Q: The target is the Wsv206-like protein from Melicertus latisulcatus pemonivirus.

Target sequence: MAKLLGVKHKKGNIFDKMYRKPNVCICQQCNCVTMIPHGLSLDVVREFGSYANSYGRRKRLTRNIANVETRDKPGTIDFCRGTPCIANLFGQFMFGKSKGPHMIPKTHEDEHMKQWKMKDTKENRLVYFGTCLEELHKELMNATDIDTVVFPYRIGCGLAGGDWFKYMKLIDKFTRELQTKRDNVKVFVLQK

Starting minibinder: MDAEEILKKFSDEDYALMKRHVRFQLENIEITIEELEEEFKKNDMDTRALFKEVVEDILEEEK

A: All structures and binding outcomes here are computed, not measured in a laboratory.

Q: Does mutating the binder's leucine 17 to lysine and phenylalanine 24 to asparagine sacrifice binding strength?

A: Yes, predicted strength falls sharply, so the starting design remains the reference. Leu17 rests against the target's Phe165, Met168, Lys169 and Asp172, and Phe24 against its His9, Lys10, Lys11 and Gln191. Polar replacements probably cover these patches poorly, though the variant cannot be placed reliably.

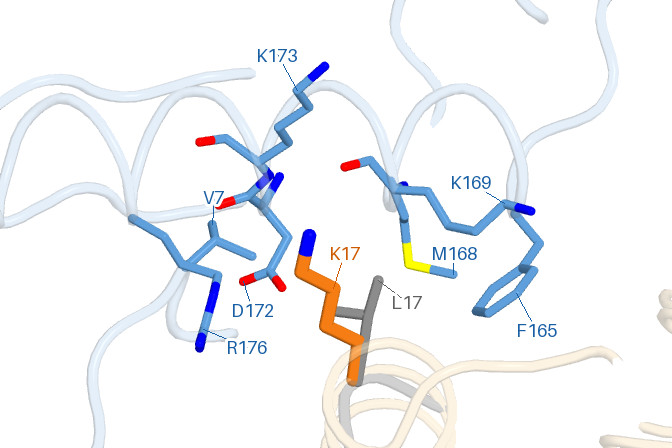
Leucine 17 to lysine is overlaid on the earlier pose, with the old side chain gray, the new one orange, and target residues including Phe165 and Met168 blue. The close-ups each come from a single predicted structure, whose polar contacts are dashed; the text counts only contacts that most of the models share.

Q: Do arginine 20 to isoleucine and glutamine 25 to asparagine reduce the binder's affinity?

A: Yes, they greatly reduce predicted affinity. Arg20 hydrogen-bonds to the target's Val7 backbone and forms a salt bridge with its Asp172, neither of which an isoleucine side chain can do. Asn25 keeps the hydrogen bond to target Gln191, making position 20 the likelier cause.

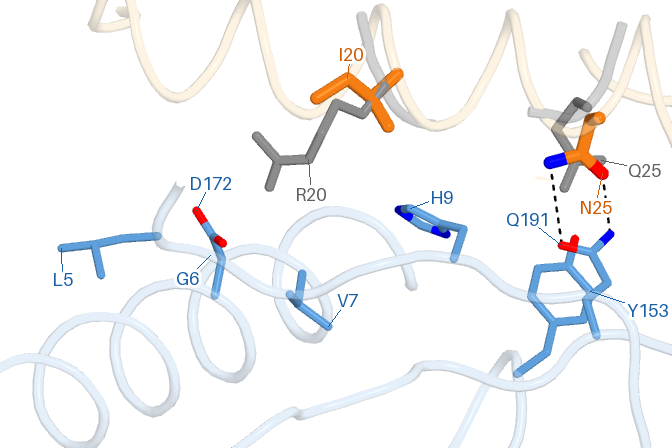
Arginine 20 to isoleucine and glutamine 25 to asparagine appear with target Val7, Asp172 and Gln191.

Q: Alanine 3 to aspartate with histidine 21 to tyrosine: keep or toss?

A: Keep; predicted binding improves, and both enter the reference. Position 3 makes no lasting target contact either way. Tyr21 retains histidine's contacts with target His9 and Met168, reaches Tyr153 and Trp164 there too, and hydrogen-bonds to Tyr153. That fuller fit plausibly outweighs binder Asn28's lost hydrogen bond to target Lys11.

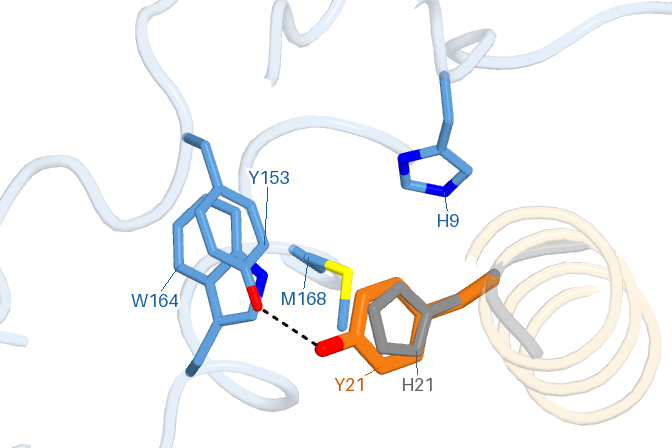
Histidine 21 to tyrosine appears with target His9, Tyr153, Trp164 and Met168.

Q: Would phenylalanine 24 to lysine with glutamate 39 to isoleucine make a stronger or weaker candidate?

A: Much weaker, by prediction, with no dependable binding arrangement. Glu39 only grazes target Tyr153, so the likelier problem is replacing Phe24's ring with a positive charge beside target Lys10 and Lys11.

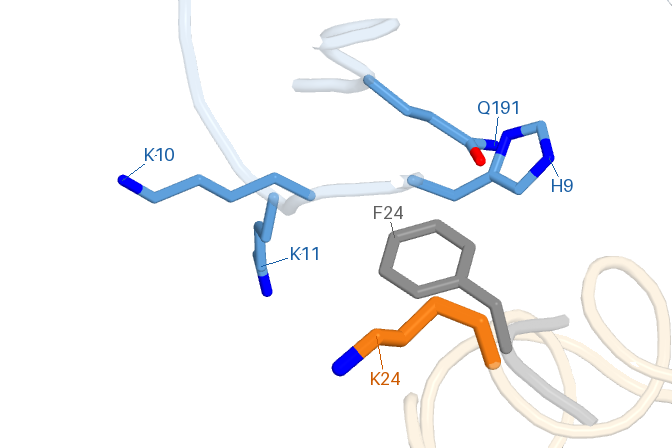
Phenylalanine 24 to lysine appears with target Lys10 and Lys11.

Q: Tell me whether phenylalanine 24 to glutamine and glutamate 39 to glutamine leave binding better or worse than the reference.

A: Worse, as modelled. Gln24 touches target Lys8 and hydrogen-bonds to the neighbouring His9 backbone, but gives up the ring's broad packing, apparently a poor exchange. Position 39 still skims target Tyr153, while binder Arg20 loses its bond to target Val7.

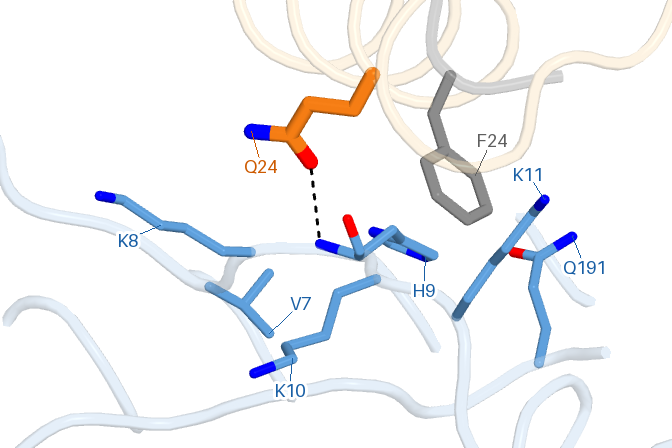
Phenylalanine 24 to glutamine appears with target Lys8 and His9.

Q: Do glutamate 13 to tryptophan and aspartate 14 to alanine sacrifice strength?

A: Yes, a great deal of predicted strength. The binder's two acidic residues lie against target Arg176 and Lys169, respectively. Removing negative charge beside these positive groups may be costly, but the variant's placement is too uncertain to tell.

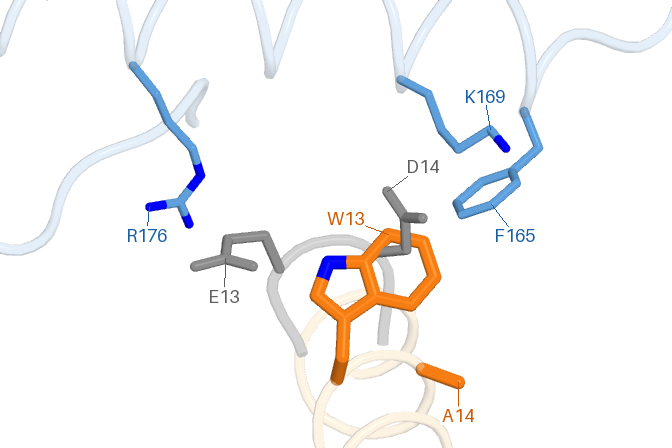
Glutamate 13 to tryptophan and aspartate 14 to alanine are overlaid on the earlier pose beside target Lys169 and Arg176.

Q: Do tyrosine 21 to tryptophan and asparagine 43 to leucine reduce affinity?

A: Yes, computed affinity drops. Trp21 loses the hydrogen bond to target Tyr153 and the contact with target Trp164. In the binder's loop, Leu43 cannot reproduce asparagine's hydrogen bond to target Asp163. Either mutation could be responsible.

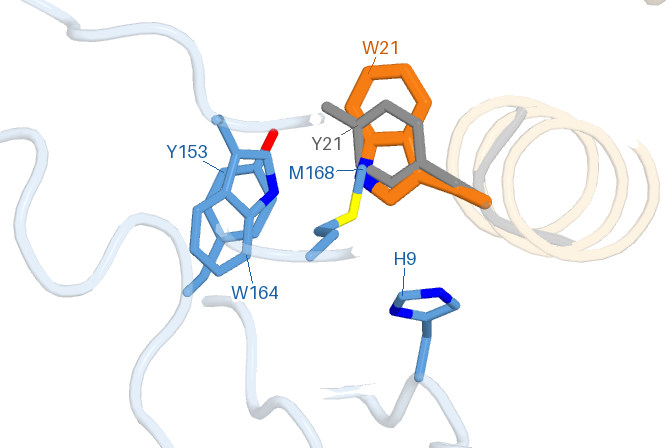
Tyrosine 21 to tryptophan appears with target Tyr153 and Trp164.

Q: Arginine 23 to tyrosine with asparagine 43 to tyrosine: keep or toss?

A: Keep; modelled binding improves, and both join the reference. Neither residue at 23 consistently meets the target. Tyr43 trades the bond to target Asp163 for one to Arg154 and lies along the target's Gly162, Asp163 and Trp164, probably anchoring the binder's loop. Binder Asp44 also gains a backbone hydrogen bond to target Asp163, and Asp14 a salt bridge with target Lys169.

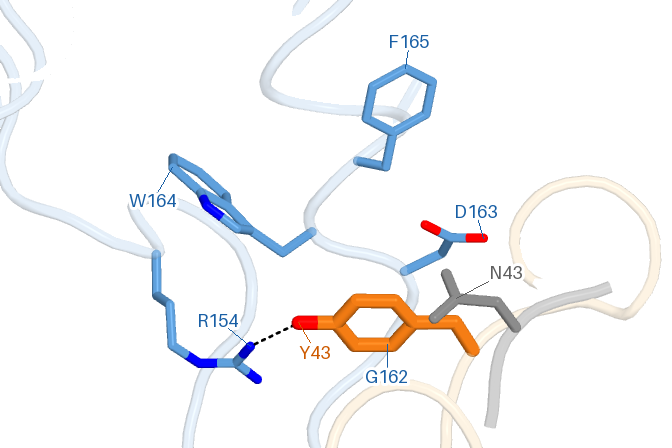
Asparagine 43 to tyrosine appears with target Arg154, Gly162, Asp163 and Trp164.

Q: Would glutamate 13 to arginine with lysine 42 to glycine make a stronger or weaker candidate?

A: Neither; predicted binding is about equal, so the reference stands. Arg13 bonds to the target's Leu5 backbone and pairs with its Asp172, but sits near its positive Arg176, while binder Arg20 loses its own salt bridge. Gains and losses may cancel. Gly42 merely brushes target Gly162.

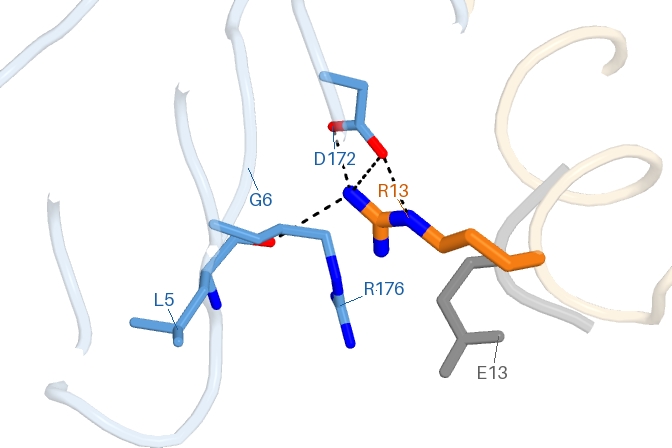
Glutamate 13 to arginine appears with target Leu5, Asp172 and Arg176.

Q: Tell me whether phenylalanine 10 to tyrosine and threonine 47 to asparagine leave binding better or worse.

A: Far worse, by prediction. Position 10 has only marginal contact either way. Asn47 stays against target Phe165 but loses threonine's hydrogen bond to target Asp163, and binder Tyr43 lets go of target Arg154. This step may unsettle the binder's loop.

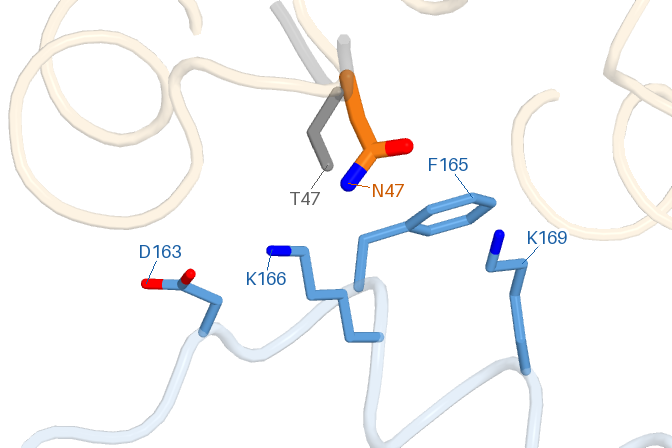
Threonine 47 to asparagine appears with target Asp163 and Phe165.

Q: Do isoleucine 29 to methionine and glutamate 30 to glycine sacrifice strength?

A: Yes, expected strength plunges, and no reliable complex emerges. Ile29 ends the binder's second helix against target Gln191, while Glu30 has no steady partner on the target. Flexible glycine might loosen that helix end, or methionine might fit poorly.

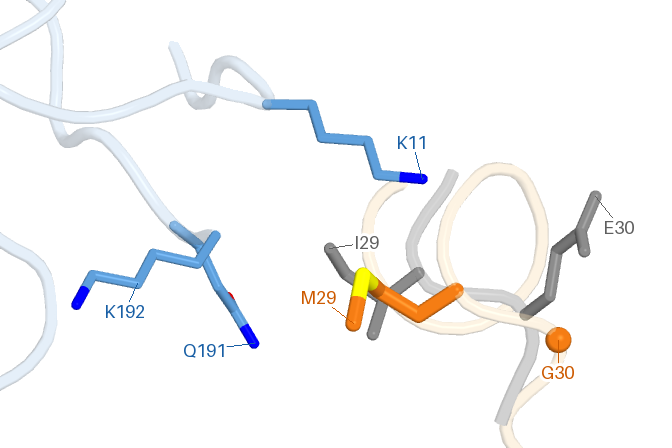
Isoleucine 29 to methionine and glutamate 30 to glycine are overlaid on the earlier pose beside target Gln191.

Q: Do glutamate 13 to arginine and aspartate 14 to glutamate reduce affinity?

A: Yes, predicted affinity falls steeply. Arg13 repeats its earlier contacts and Glu14 keeps the salt bridge with target Lys169, yet binder Tyr43 and Asp44 lose some contacts. Since Arg13 is tolerated alongside Gly42, suspicion falls on the longer Glu14, though its own contacts do not explain the drop.

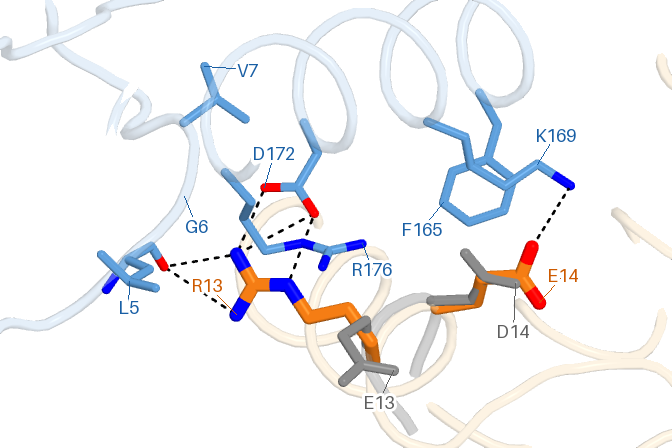
Glutamate 13 to arginine and aspartate 14 to glutamate appear with target Lys169, Asp172 and Arg176.

Q: Tyrosine 21 to alanine with tyrosine 43 to glutamate: keep or toss?

A: Toss; computed binding worsens greatly. Ala21 no longer reaches target Tyr153 or Trp164. Glu43 bonds to the target's Trp164 backbone, but loses its Arg154 and brings negative charge near its Asp163. Lost packing and repulsion may both contribute.

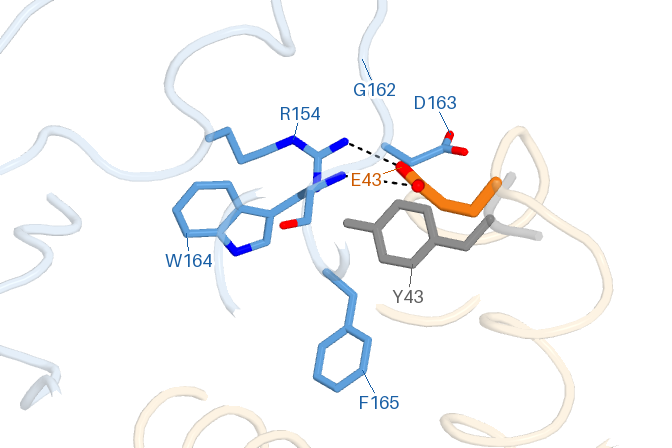
Tyrosine 43 to glutamate appears with target Arg154, Asp163 and Trp164.

Q: Would arginine 20 to glutamine with tyrosine 43 to tryptophan make a stronger or weaker candidate?

A: Weaker, the prediction suggests. Gln20 still hydrogen-bonds to the target's backbone but, being neutral, forms no salt bridge with its Asp172. Trp43 covers target Asp163 through Phe165 without bonding to Arg154. The new packing apparently cannot replace those polar links.

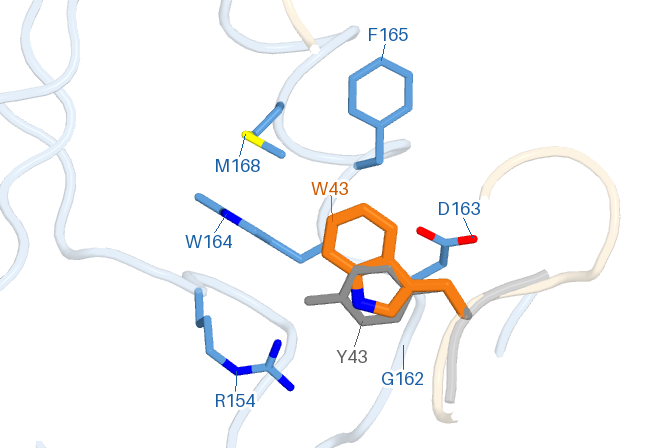
Tyrosine 43 to tryptophan appears with target Arg154, Trp164 and Phe165.

Q: Tell me whether aspartate 14 to asparagine and phenylalanine 24 to methionine leave binding better or worse.

A: Much worse, as modelled. Uncharged Asn14 forfeits the salt bridge with target Lys169. Met24 touches the target's Lys8 and His9 but misses its Lys10, Lys11 and Gln191, suggesting that a flexible hydrophobic chain substitutes poorly for a flat ring.

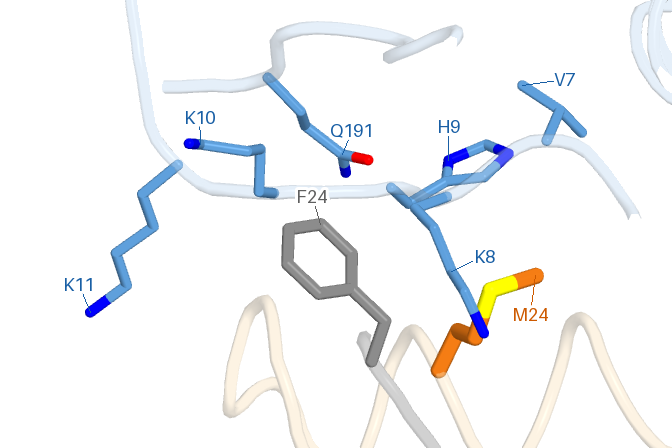
Phenylalanine 24 to methionine appears with target Lys8, His9 and Gln191.

Q: Do aspartate 14 to glutamine and glutamine 25 to asparagine sacrifice strength?

A: Yes, the predicted loss is large. Gln14 touches target Lys169 without a salt bridge, Asn25 still bonds to target Gln191, and the binder's loop sheds contacts. Lost charge may matter, but both steps containing Asn25 fare badly, so it remains suspect too.

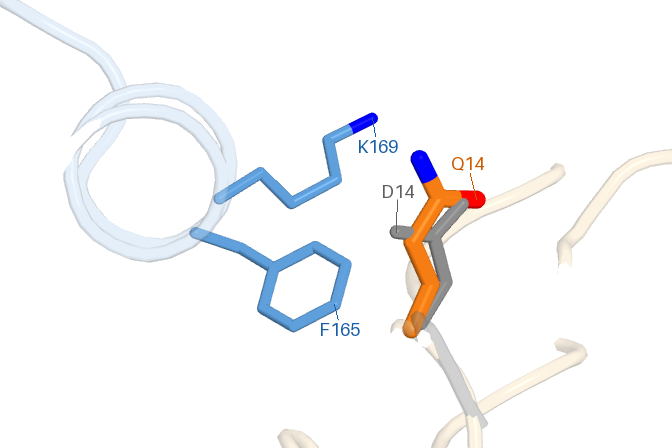
Aspartate 14 to glutamine appears with target Phe165 and Lys169.

Q: Do isoleucine 29 to serine and leucine 50 to phenylalanine reduce affinity?

A: Yes, expected affinity drops heavily. Small Ser29 loses contact with target Gln191. Phe50 still meets target Phe165, but its bulk may disturb the binder's loop, where Tyr43 exchanges its bond to target Arg154 for bonds to the target's backbone.

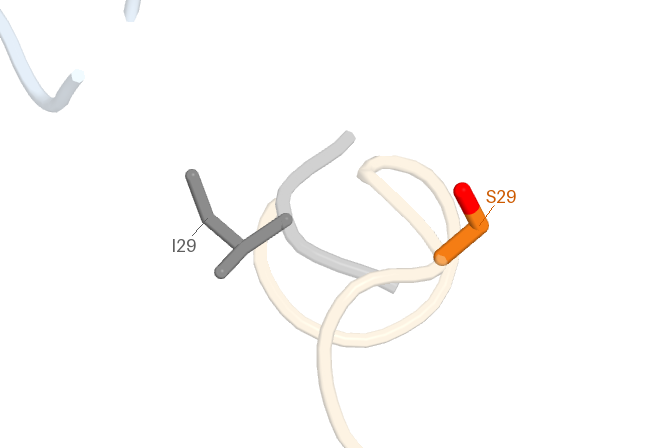
Isoleucine 29 to serine is shown with the old binder overlaid on the new pose and no target residue near enough to draw.

Q: Aspartate 44 to glutamate with threonine 47 to alanine: keep or toss?

A: Toss; predicted binding worsens. Glu44 preserves the salt bridge with target Lys166 but no longer packs against it. Ala47 lacks the hydroxyl for bonding to target Asp163, a plausible cost, and the binder's bonds to target Arg154 and Lys169 also disappear.

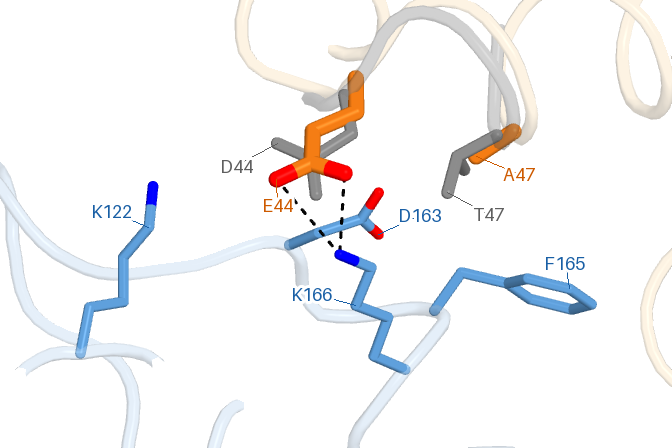
Aspartate 44 to glutamate and threonine 47 to alanine appear with target Asp163 and Lys166.

Q: Which design comes out best overall?

A: The predicted best carries alanine 3 to aspartate, histidine 21 to tyrosine, arginine 23 to tyrosine and asparagine 43 to tyrosine: MDDEEILKKFSDEDYALMKRYVYFQLENIEITIEELEEEFKKYDMDTRALFKEVVEDILEEEK

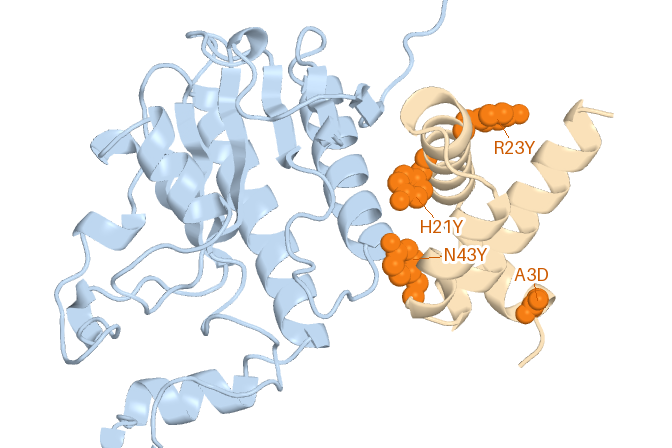
The final complex shows the target in pale blue, the binder in pale orange, and side chains changed from the start as orange spheres.

Q: What does this target want from a binder?

A: Because the mutations come in pairs, individual roles are inferred. The predictions favor aromatic rings on the binder: phenylalanine at 24 across the target's His9 to Lys11 strand, and tyrosines at 21 and 43, which combine packing with hydrogen bonds to target Tyr153 and Arg154. They also favor keeping aliphatic Leu17 and Leu50 against target Phe165, and Ile29 against target Gln191.

Around that core, they favor matched polar partners: binder Asp14, Arg20 and Asp44 opposite target Lys169, Asp172 and Lys166, with binder Gln25 and Thr47 bonding to target Gln191 and Asp163. They argue against making the hydrophobic anchors polar, neutralizing salt bridges, or assuming that a larger ring or a similar side chain of different length will serve equally well.